An antibody Fv and its variants against a fungal inhibitor I9 domain

The starting design was an antibody Fv, with heavy (HC) and light (LC) variable domains, directed at an inhibitor I9 domain-containing protein from Marasmiineae.

Target sequence: MASKYIVMFKDNVSEDQIKEYAAQVNSGGGEVTQIYGLIPGFAAKITDDQLQQFQSLQGDIVASIEPDQIVTTQ

Starting design: VH: QVQLVQSGAEVKKPGASVKVSCKASGYTFTDYIMNWVRQAPRQGLEWMGMINFNEGDTRYAQKFKDRVTMTRDTSTSTVYMELSSLRSEDTAVYYCARNSGDSVALAIAYWGQGTLVTVSS VL: DIVMTQTPLSLSVTPGQPASISCRSSESVFEIIGAIYLYWYLHKPGQPPQLLIYLASNRASGVPDRFSGSGSGTDFTLKISRVEAEDVGVYYCMQRDDDSYTFGGGTKVEIK

Predicted complex (target, then binder):
């Protein structure tokens, strides 16, 4: 089961590290929909296990994890 | 207290290079990124790029990417901005500026005192 | 390339009176889940720039409540409810997107 989230990292986390976590999401049954550039994070559908993994990194390299309820036109 | 202390004013001729230093103190140097922003006379502020001190990763504004190099020395807590092939329009005050560290705000919050670079023939 | 246009270019204000500064962007300012990456800075002569407002409407630490920011999309406003002598300087809006930071051209505020 995968749900949409925005994962934000601390400002000093490199783009390469963020891309590496995004690749892990993709390989582990999730789907990264957008990797931000100067904004340190990505939007993804993640599994419950992946959500727990990122939640364990809050206060370390993860700054926040928010449900992605992007309002689309239509 | 966060302090960013920059090197002194420089006078250069067109075609030369300049290297401005920014010594940081009052925080864990490798935990934050550093920006460089300039202001030419009677102009606004202009972002030049940033460096991540932990890994040394850089991102440069498109306008400067062929002429700017940002480096750091973690042992002295110092960042450097080098601008090459100087032109008269590069005359400006150059600031180093650290991000706030607030991952929500993502703001440029702490600024050095500025370094005047004058390019004249 | 996003362009940030500020109006007016300068203001001369009687002490105690309100001031309003407009910032208009050529493209919608980047926004992620309600976080609008629009900032206001004050640059006083002889001092480095100072952050006043982050994410369009939030006051930075130590900034008096007479400063307020508002707006979304392409139109943003900084208001000073009662201008004081210490508020003199040049005000800049700034946006942050995935590629760069972009400052507006500035608005000079003077006391009349």
């Amino acid at each position: 089961m995968a749900s949409k989230y925005i994962v934000m990292f601390k400002d000093n986390v490199s783009e390469d590290q963020i891309k590496e976590y995004a690749a892990q999401v993709n390989s582990g049954g999730g789907e990264v929909t957008q990797i931000y550039g100067l904004i340190p994070g990505f939007a993804a559908k993640i599994t419950d296990d992946q959500l727990q993994q990122f939640q364990s990194l809050q206060g370390d390299i993860v700054a926040s994890i928010e449900p992605d309820q992007i309002v689309t036109t239509q | 207290q966060v302090q960013l202390v920059q090197s002194g004013a420089e006078v250069k001729k067109p075609g030369a290079s300049v290297k401005v230093s920014c010594k940081a103190s009052g925080y864990t140097f490798t935990d934050y990124i550093m920006n460089w922003v300039r202001q030419a006379p009677r102009q606004g502020l202009e972002w030049m790029g940033m460096i991540n001190f932990n890994e040394g990763d850089t991102r440069y504004a498109q306008k400067f990417k062929d002429r700017v190099t940002m480096t750091r020395d973690t042992s002295t807590s110092t960042v450097y901005m080098e601008l090459s092939s100087l032109r008269s329009e590069d005359t400006a005050v150059y600031y180093c500026a650290r991000n706030s560290g607030d991952s929500v705000a993502l703001a440029i919050a702490y600024w050095g005192q500025g370094t005047l670079v004058t390019v004249s023939s | 390339d996003i362009v940030m246009t500020q109006t007016p270019l300068s203001l001369s204000v009687t002490p105690g009176q309100p001031a309003s500064i407009s910032c208009r962007s050529s493209e919608s300012v980047f926004e992620i889940i309600g976080a609008i990456y629009l900032y206001w800075y004050l640059h006083k002569p002889g001092q480095p720039p100072q952050l006043l407002i982050y994410l369009a409407s939030n006051r930075a630490s130590g900034v008096p409540d007479r400063f307020s920011g508002s707006g979304s999309g392409t139109d943003f406003t900084l208001k000073i409810s009662r201008v004081e002598a210490e508020d003199v300087g040049v005000y800049y809006c700034m946006q942050r997107d995935d590629d760069s930071y972009t400052f507006g051209g500035g608005t000079k505020v003077e006391i009349k």

All structures and binding effects described here were computed, not measured. Numbering is sequential along each chain, and binder residues carry an HC or LC label.

LC Phe30, Ile32, Ile33 and Tyr37 covered a hydrophobic patch formed by target Ile6, Tyr36 and Ile39, while CDR-L3 hydrogen-bonded to the backbone of target Gly37 and Leu38. The heavy chain met a more polar stretch, from target Asp11 to Asp16. This design served as the first lead.

1. The first design had threonine in place of HC Asn52, a CDR-H2 residue hydrogen-bonded to the backbone of target Asn12. It was expected to bind more weakly than the current lead. Its placement was uncertain, but the shorter, branched threonine may have been unable to make that bond.

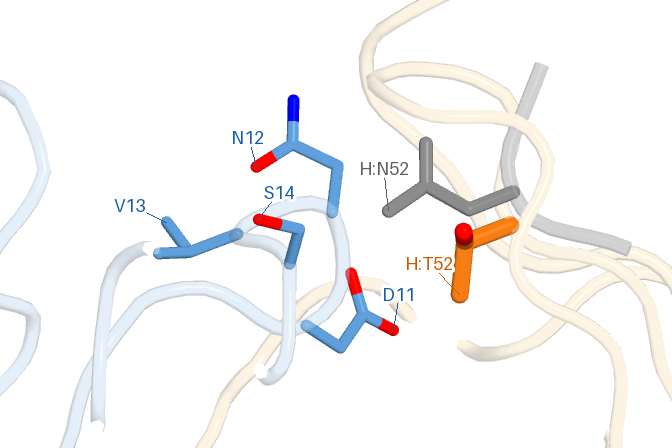
Threonine (orange) in place of HC Asn52 (gray), with target Asp11 to Ser14 in blue. Here and below, any dashes link polar atoms that lie close in one sampled model; the text follows the consensus of the predictions, so the two can differ.

2. Isoleucine was put in place of LC Ser100, which grazed target Leu38 from CDR-L3. According to the prediction, this design bound worse than the current lead. No reliable binding mode emerged; possibly the loop could not accommodate a larger, nonpolar group.

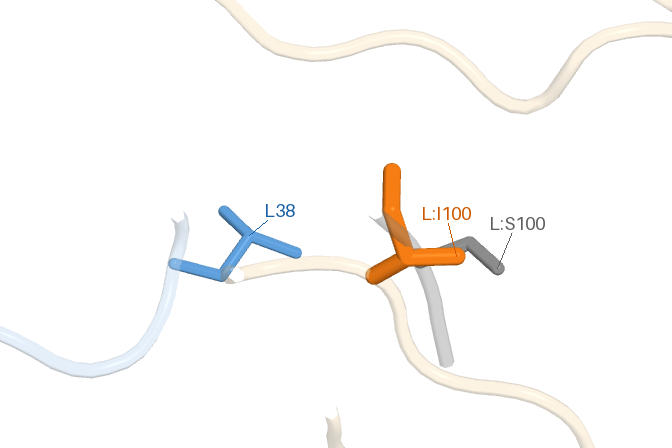
Isoleucine in place of LC Ser100, overlaid on the earlier pose beside target Leu38.

3. Valine stood in place of HC Arg59, which reached from CDR-H2 to form a salt bridge with target Glu15 and lay against Leu38. Predicted affinity fell. The geometry was unresolved, but valine cannot pair with a carboxylate, a likely cause.

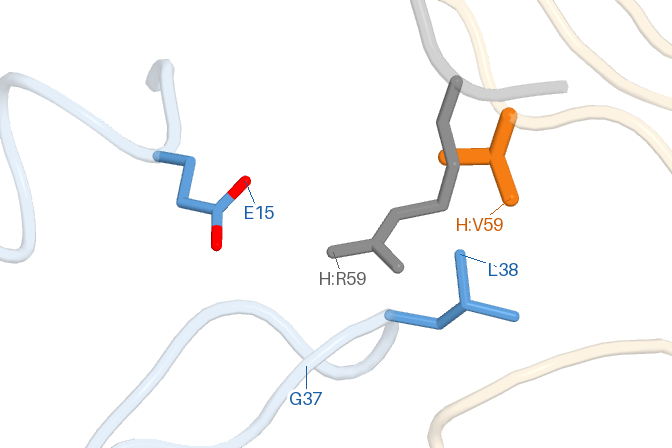
Valine in place of HC Arg59, with target Glu15, Gly37 and Leu38.

4. Arginine was introduced in place of HC Tyr32, a CDR-H1 residue without consistent target contact. Computed affinity was similar to the current lead's, and the substitution was not kept. The arginine only brushed target Asp11 and Asn12, apparently too loosely for its charge to matter.

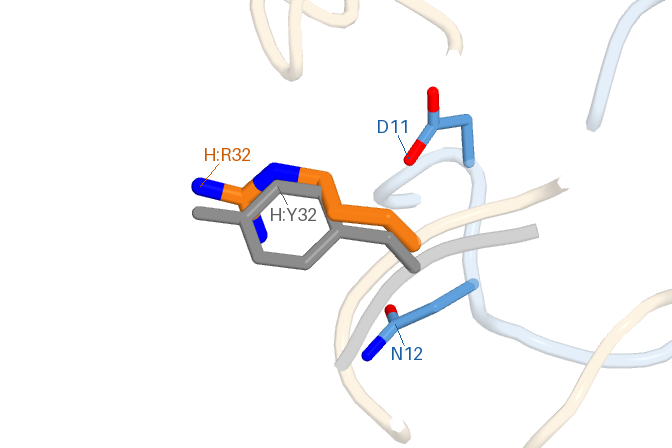
Arginine in place of HC Tyr32, with target Asp11 and Asn12.

5. This design carried tyrosine in place of LC Arg96, a CDR-L3 hydrogen-bond donor to the backbone of target Leu38. Modelled binding was about the same, so the current lead stayed. The Fv shifted, with the tyrosine against target Leu38 and Ile39, HC Ile33 meeting Leu38, and HC Ser103 engaging target Asp11 and Pro40. These gains were probably offset by losing the HC Arg59 salt bridge and hydrogen bonds from HC Asn99 and the LC Asp98 backbone.

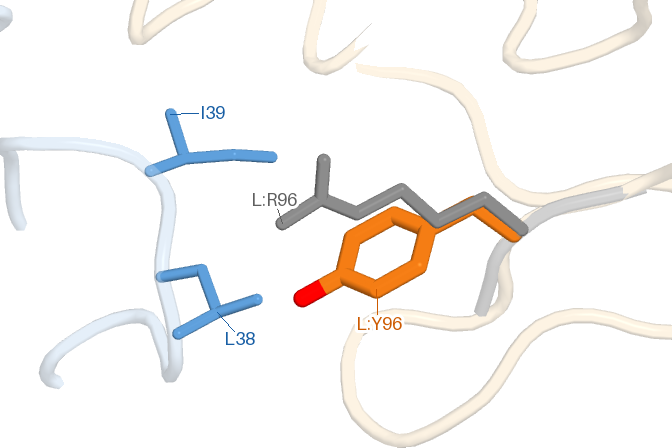
Tyrosine in place of LC Arg96 near target Leu38 and Ile39, with the old binder overlaid on the new pose.

6. Glycine in place of HC Arg59 altered the partner of target Glu15 and Leu38. With it, the Fv ended up a weaker predicted binder. The complex was poorly defined, though the missing charge and reach again offered an explanation.

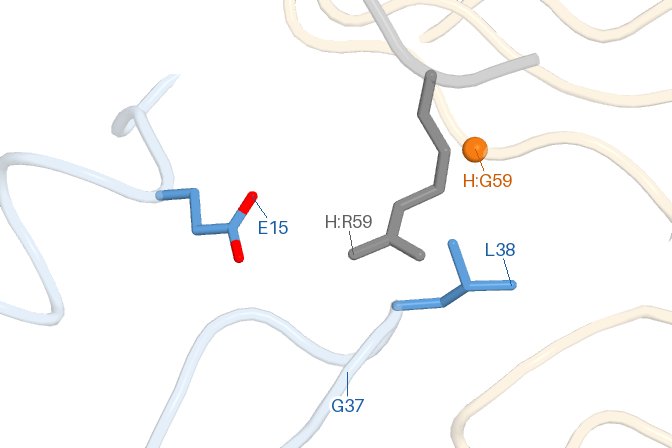
Glycine in place of HC Arg59, with target Glu15, Gly37 and Leu38.

7. Tyrosine was tried in place of LC Ile32, which nestled against target Ile6, Tyr36 and Ile39 from CDR-L1. Weaker binding than the current lead's was expected. The design could not be placed reliably; the ring may have been too bulky for this patch.

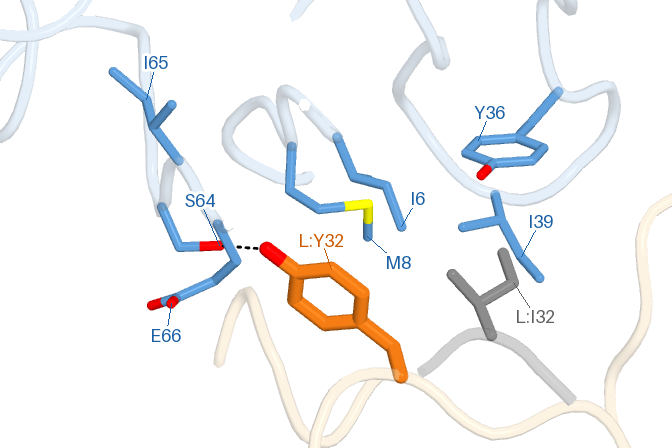
Tyrosine in place of LC Ile32, with target Ile6, Met8, Tyr36 and Ile39.

8. Asparagine stood in place of HC Glu55, which hydrogen-bonded to target Ser14 from CDR-H2. By prediction, the design bound much like the current lead, which was retained. Asparagine kept only a glancing contact with Ser14, suggesting that the bond had contributed little.

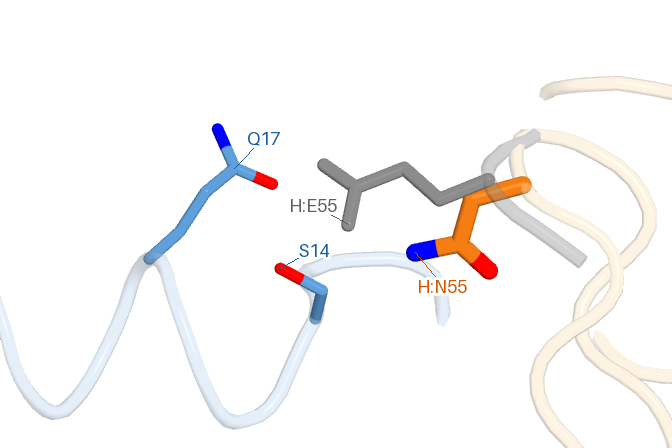
Asparagine in place of HC Glu55, with target Ser14 and Gln17.

9. Methionine was put in place of LC Ile32, the neighbor of target Ile6, Tyr36 and Ile39. Computed affinity moved downward, and the orientation was uncertain. Together with the tyrosine result, this suggested that isoleucine's compact, branched shape mattered beyond its hydrophobicity.

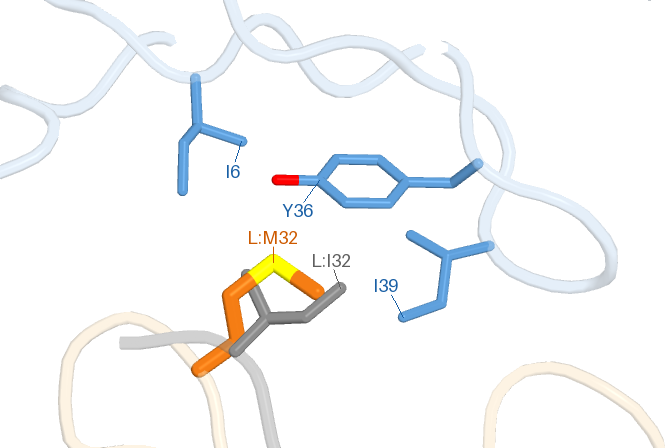
Methionine in place of LC Ile32, with target Ile6, Tyr36 and Ile39.

10. The next design had aspartate in place of LC Tyr37, a CDR-L1 residue resting on target Ile39. Its predicted affinity was lower than the current lead's. No dependable structure resulted, but a carboxylate is costly to desolvate and presumably suited this nonpolar surface poorly.

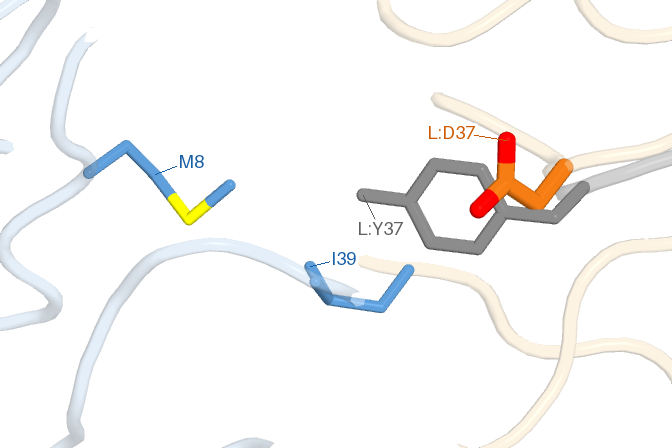
Aspartate in place of LC Tyr37, overlaid on the earlier pose beside target Met8 and Ile39.

11. Phenylalanine was introduced in place of LC Ser100, at the fringe of target Leu38. The design was a weaker modelled binder than the current lead. Its contacts were uncertain, but as with isoleucine, hydrophobic bulk seemed unwelcome here.

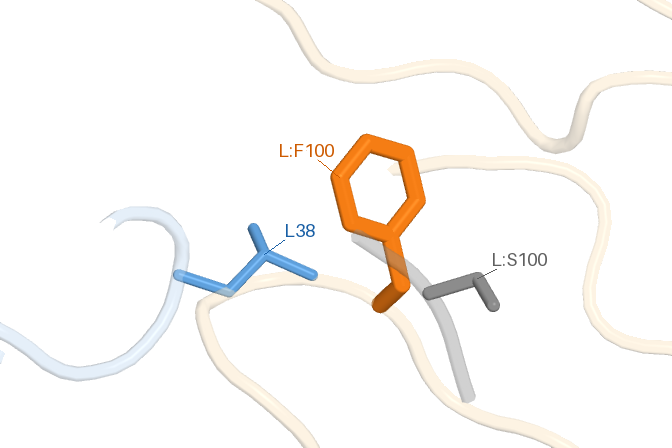
Phenylalanine in place of LC Ser100, overlaid on the earlier pose beside target Leu38.

12. Isoleucine stood in place of HC Ser103, a CDR-H3 residue that skimmed target Phe9, Lys10, Asp11 and Ala63. The substitution left the Fv a weaker predicted binder. No clear arrangement emerged; isoleucine may have crowded a space suited to a small, polar group.

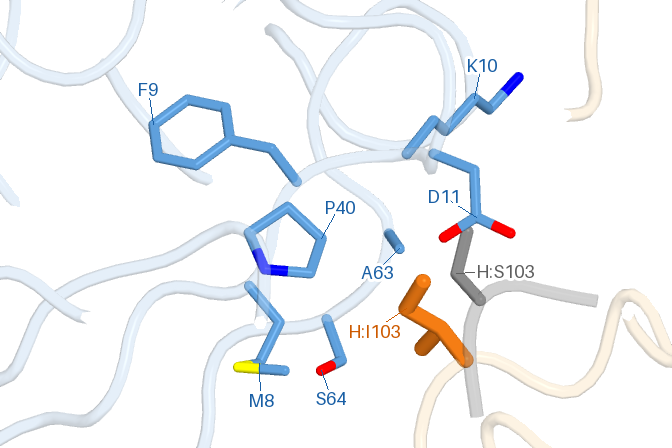
Isoleucine in place of HC Ser103, with target Phe9, Lys10, Asp11 and Ala63.

13. Isoleucine was tried in place of LC Tyr37, the aromatic partner of target Ile39. The design was expected to bind more weakly than the current lead. Its placement was doubtful, but neither aspartate nor isoleucine offers the ring's reach and broad face, which might explain both results.

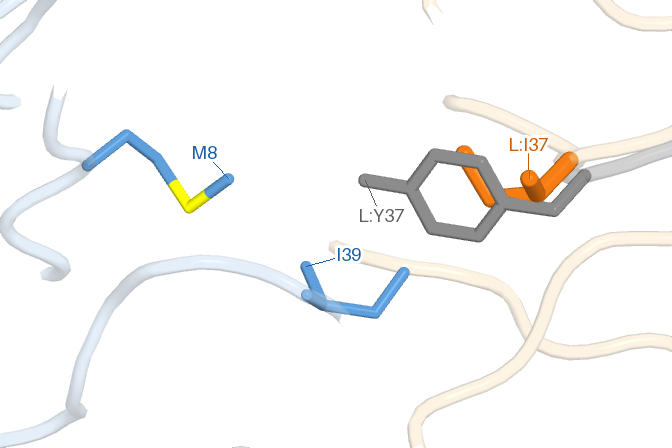
Isoleucine in place of LC Tyr37, overlaid on the earlier pose beside target Met8 and Ile39.

14. Valine was put in place of LC Asp98, a CDR-L3 residue that lay against target Tyr36 and Gly37, hydrogen-bonded to the Gly37 backbone, and shared a backbone-to-backbone hydrogen bond with Leu38. According to the prediction, this design bound far better, and it became the current lead. Valine kept the Tyr36 contact and the Leu38 bond but released Gly37. Packing of LC Ile32 with target Ile39 and of LC Tyr101 with target Leu38 also lapsed. Exchanging a charge for a nonpolar group beside Tyr36 probably outweighed these losses.

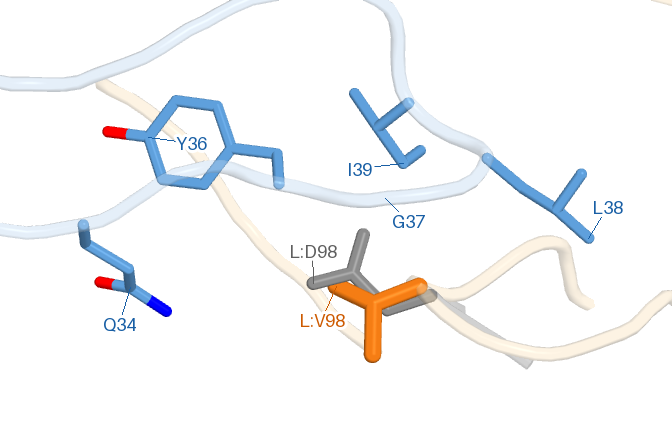
Valine in place of LC Asp98, with target Tyr36, Gly37 and Leu38.

15. With LC Val98 carried forward, glycine was introduced in place of LC Asp99, which lightly touched target Leu38. Predicted affinity dropped sharply, and the binding mode was unresolved. So faint a contact did not explain the drop; glycine may have loosened CDR-L3.

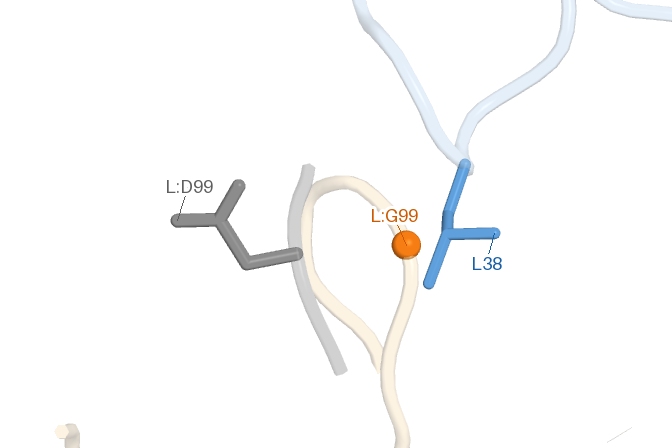
Glycine in place of LC Asp99, overlaid on the earlier pose beside target Leu38.

16. Phenylalanine stood in place of HC Arg59, which still engaged target Glu15 and Leu38. Computed affinity was far lower than the current lead's. The ring preserved contact with Leu38, but the salt bridge disappeared, as did a hydrogen bond from HC Ser103 to the target Asp11 backbone. As with valine and glycine, the lost charge pair was the likely cause.

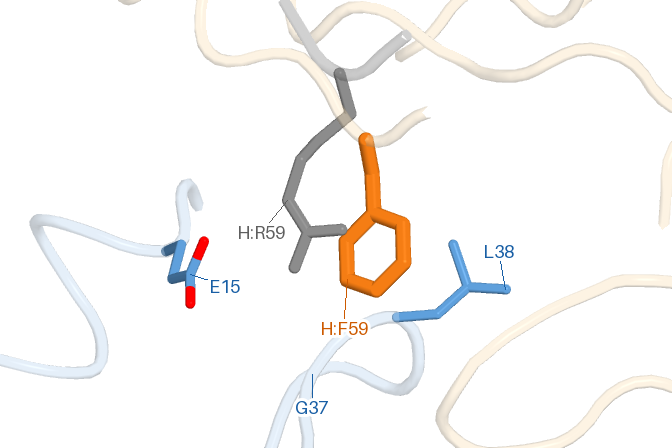
Phenylalanine in place of HC Arg59, with target Glu15, Gly37 and Leu38.

17. Arginine was tried in place of LC Ala35, a CDR-L1 residue with no lasting target contact. The design was a stronger modelled binder and became the current lead. The arginine formed a salt bridge with target Glu66, probably the source of the gain. LC Tyr101 regained target Leu38, while target Asn12 settled against HC Asn52 and traded a hydrogen bond with the HC Asp31 backbone for one with that of HC Thr30. Target Asp11 lost its bond to HC Ser103 and its packing with HC Leu106.

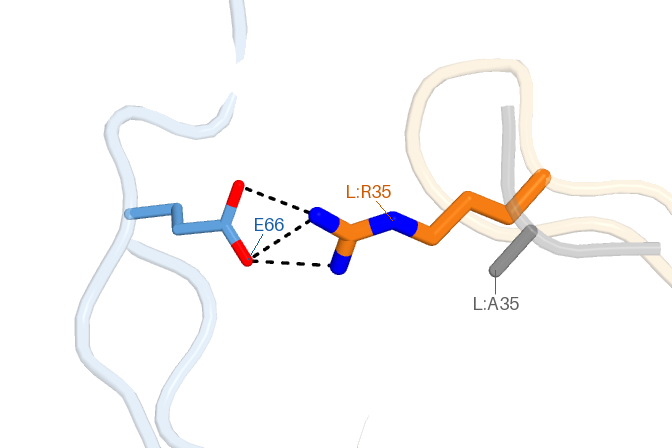
Arginine in place of LC Ala35, with target Glu66.

18. With LC Val98 and Arg35 retained, serine was put in place of HC Ile33, which leaned on target Asp11 from CDR-H1. The Fv ended up a stronger predicted binder, and the substitution was kept. The serine hydrogen-bonded to Asp11 through its own backbone and also bonded to the Asp11 backbone, so a small polar residue seemingly suited this acidic site. Elsewhere, HC Asp57 closed against target Ser14, and LC Ile33 gained contact with target Gln69 and a backbone-to-backbone hydrogen bond with Val71.

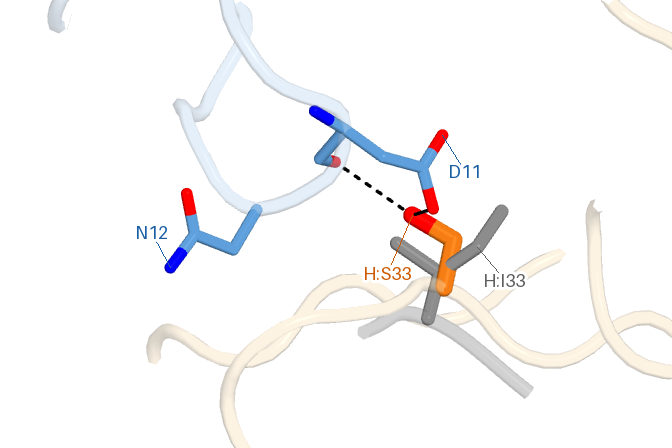
Serine in place of HC Ile33, with target Asp11 and Asn12.

The best design overall combined LC Val98, LC Arg35 and HC Ser33. It was predicted to bind far better than the starting design, through a confidently modelled interface.

Final design: VH: QVQLVQSGAEVKKPGASVKVSCKASGYTFTDYSMNWVRQAPRQGLEWMGMINFNEGDTRYAQKFKDRVTMTRDTSTSTVYMELSSLRSEDTAVYYCARNSGDSVALAIAYWGQGTLVTVSS VL: DIVMTQTPLSLSVTPGQPASISCRSSESVFEIIGRIYLYWYLHKPGQPPQLLIYLASNRASGVPDRFSGSGSGTDFTLKISRVEAEDVGVYYCMQRDVDSYTFGGGTKVEIK

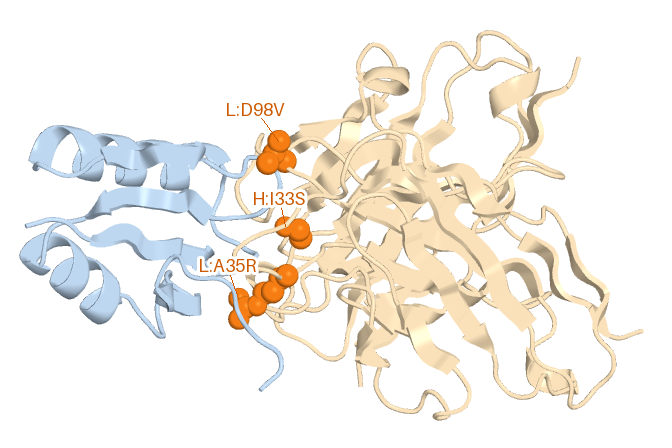
The whole final complex, with the target pale blue, the binder pale orange and the side chains that differ from the start as orange spheres.

On the hydrophobic surface around target Ile6, Tyr36 and Ile39, the predictions favored closely fitted nonpolar groups: branched side chains at LC 32 and 98 and tyrosine at LC 37, alongside LC Phe30 and Ile33. Target Leu38 was surrounded by HC Trp47, Met50 and Arg59 and LC Tyr101, with its backbone held by LC Arg96 and Val98. At the polar sites they favored arginines at HC 59 and LC 35, paired with target Glu15 and Glu66, and small hydrogen-bonding residues, HC Ser33 and Asn52, joining HC Asn99 at target Asp11.

The predictions tolerated the substitutions tried at HC 32, HC 55 and LC 96. They argued against hydrophobic bulk at LC 100 or HC 103, longer side chains at LC 32, smaller ones at LC 37, aspartate at LC 98, glycine at LC 99, threonine at HC 52, and an uncharged residue at HC 59.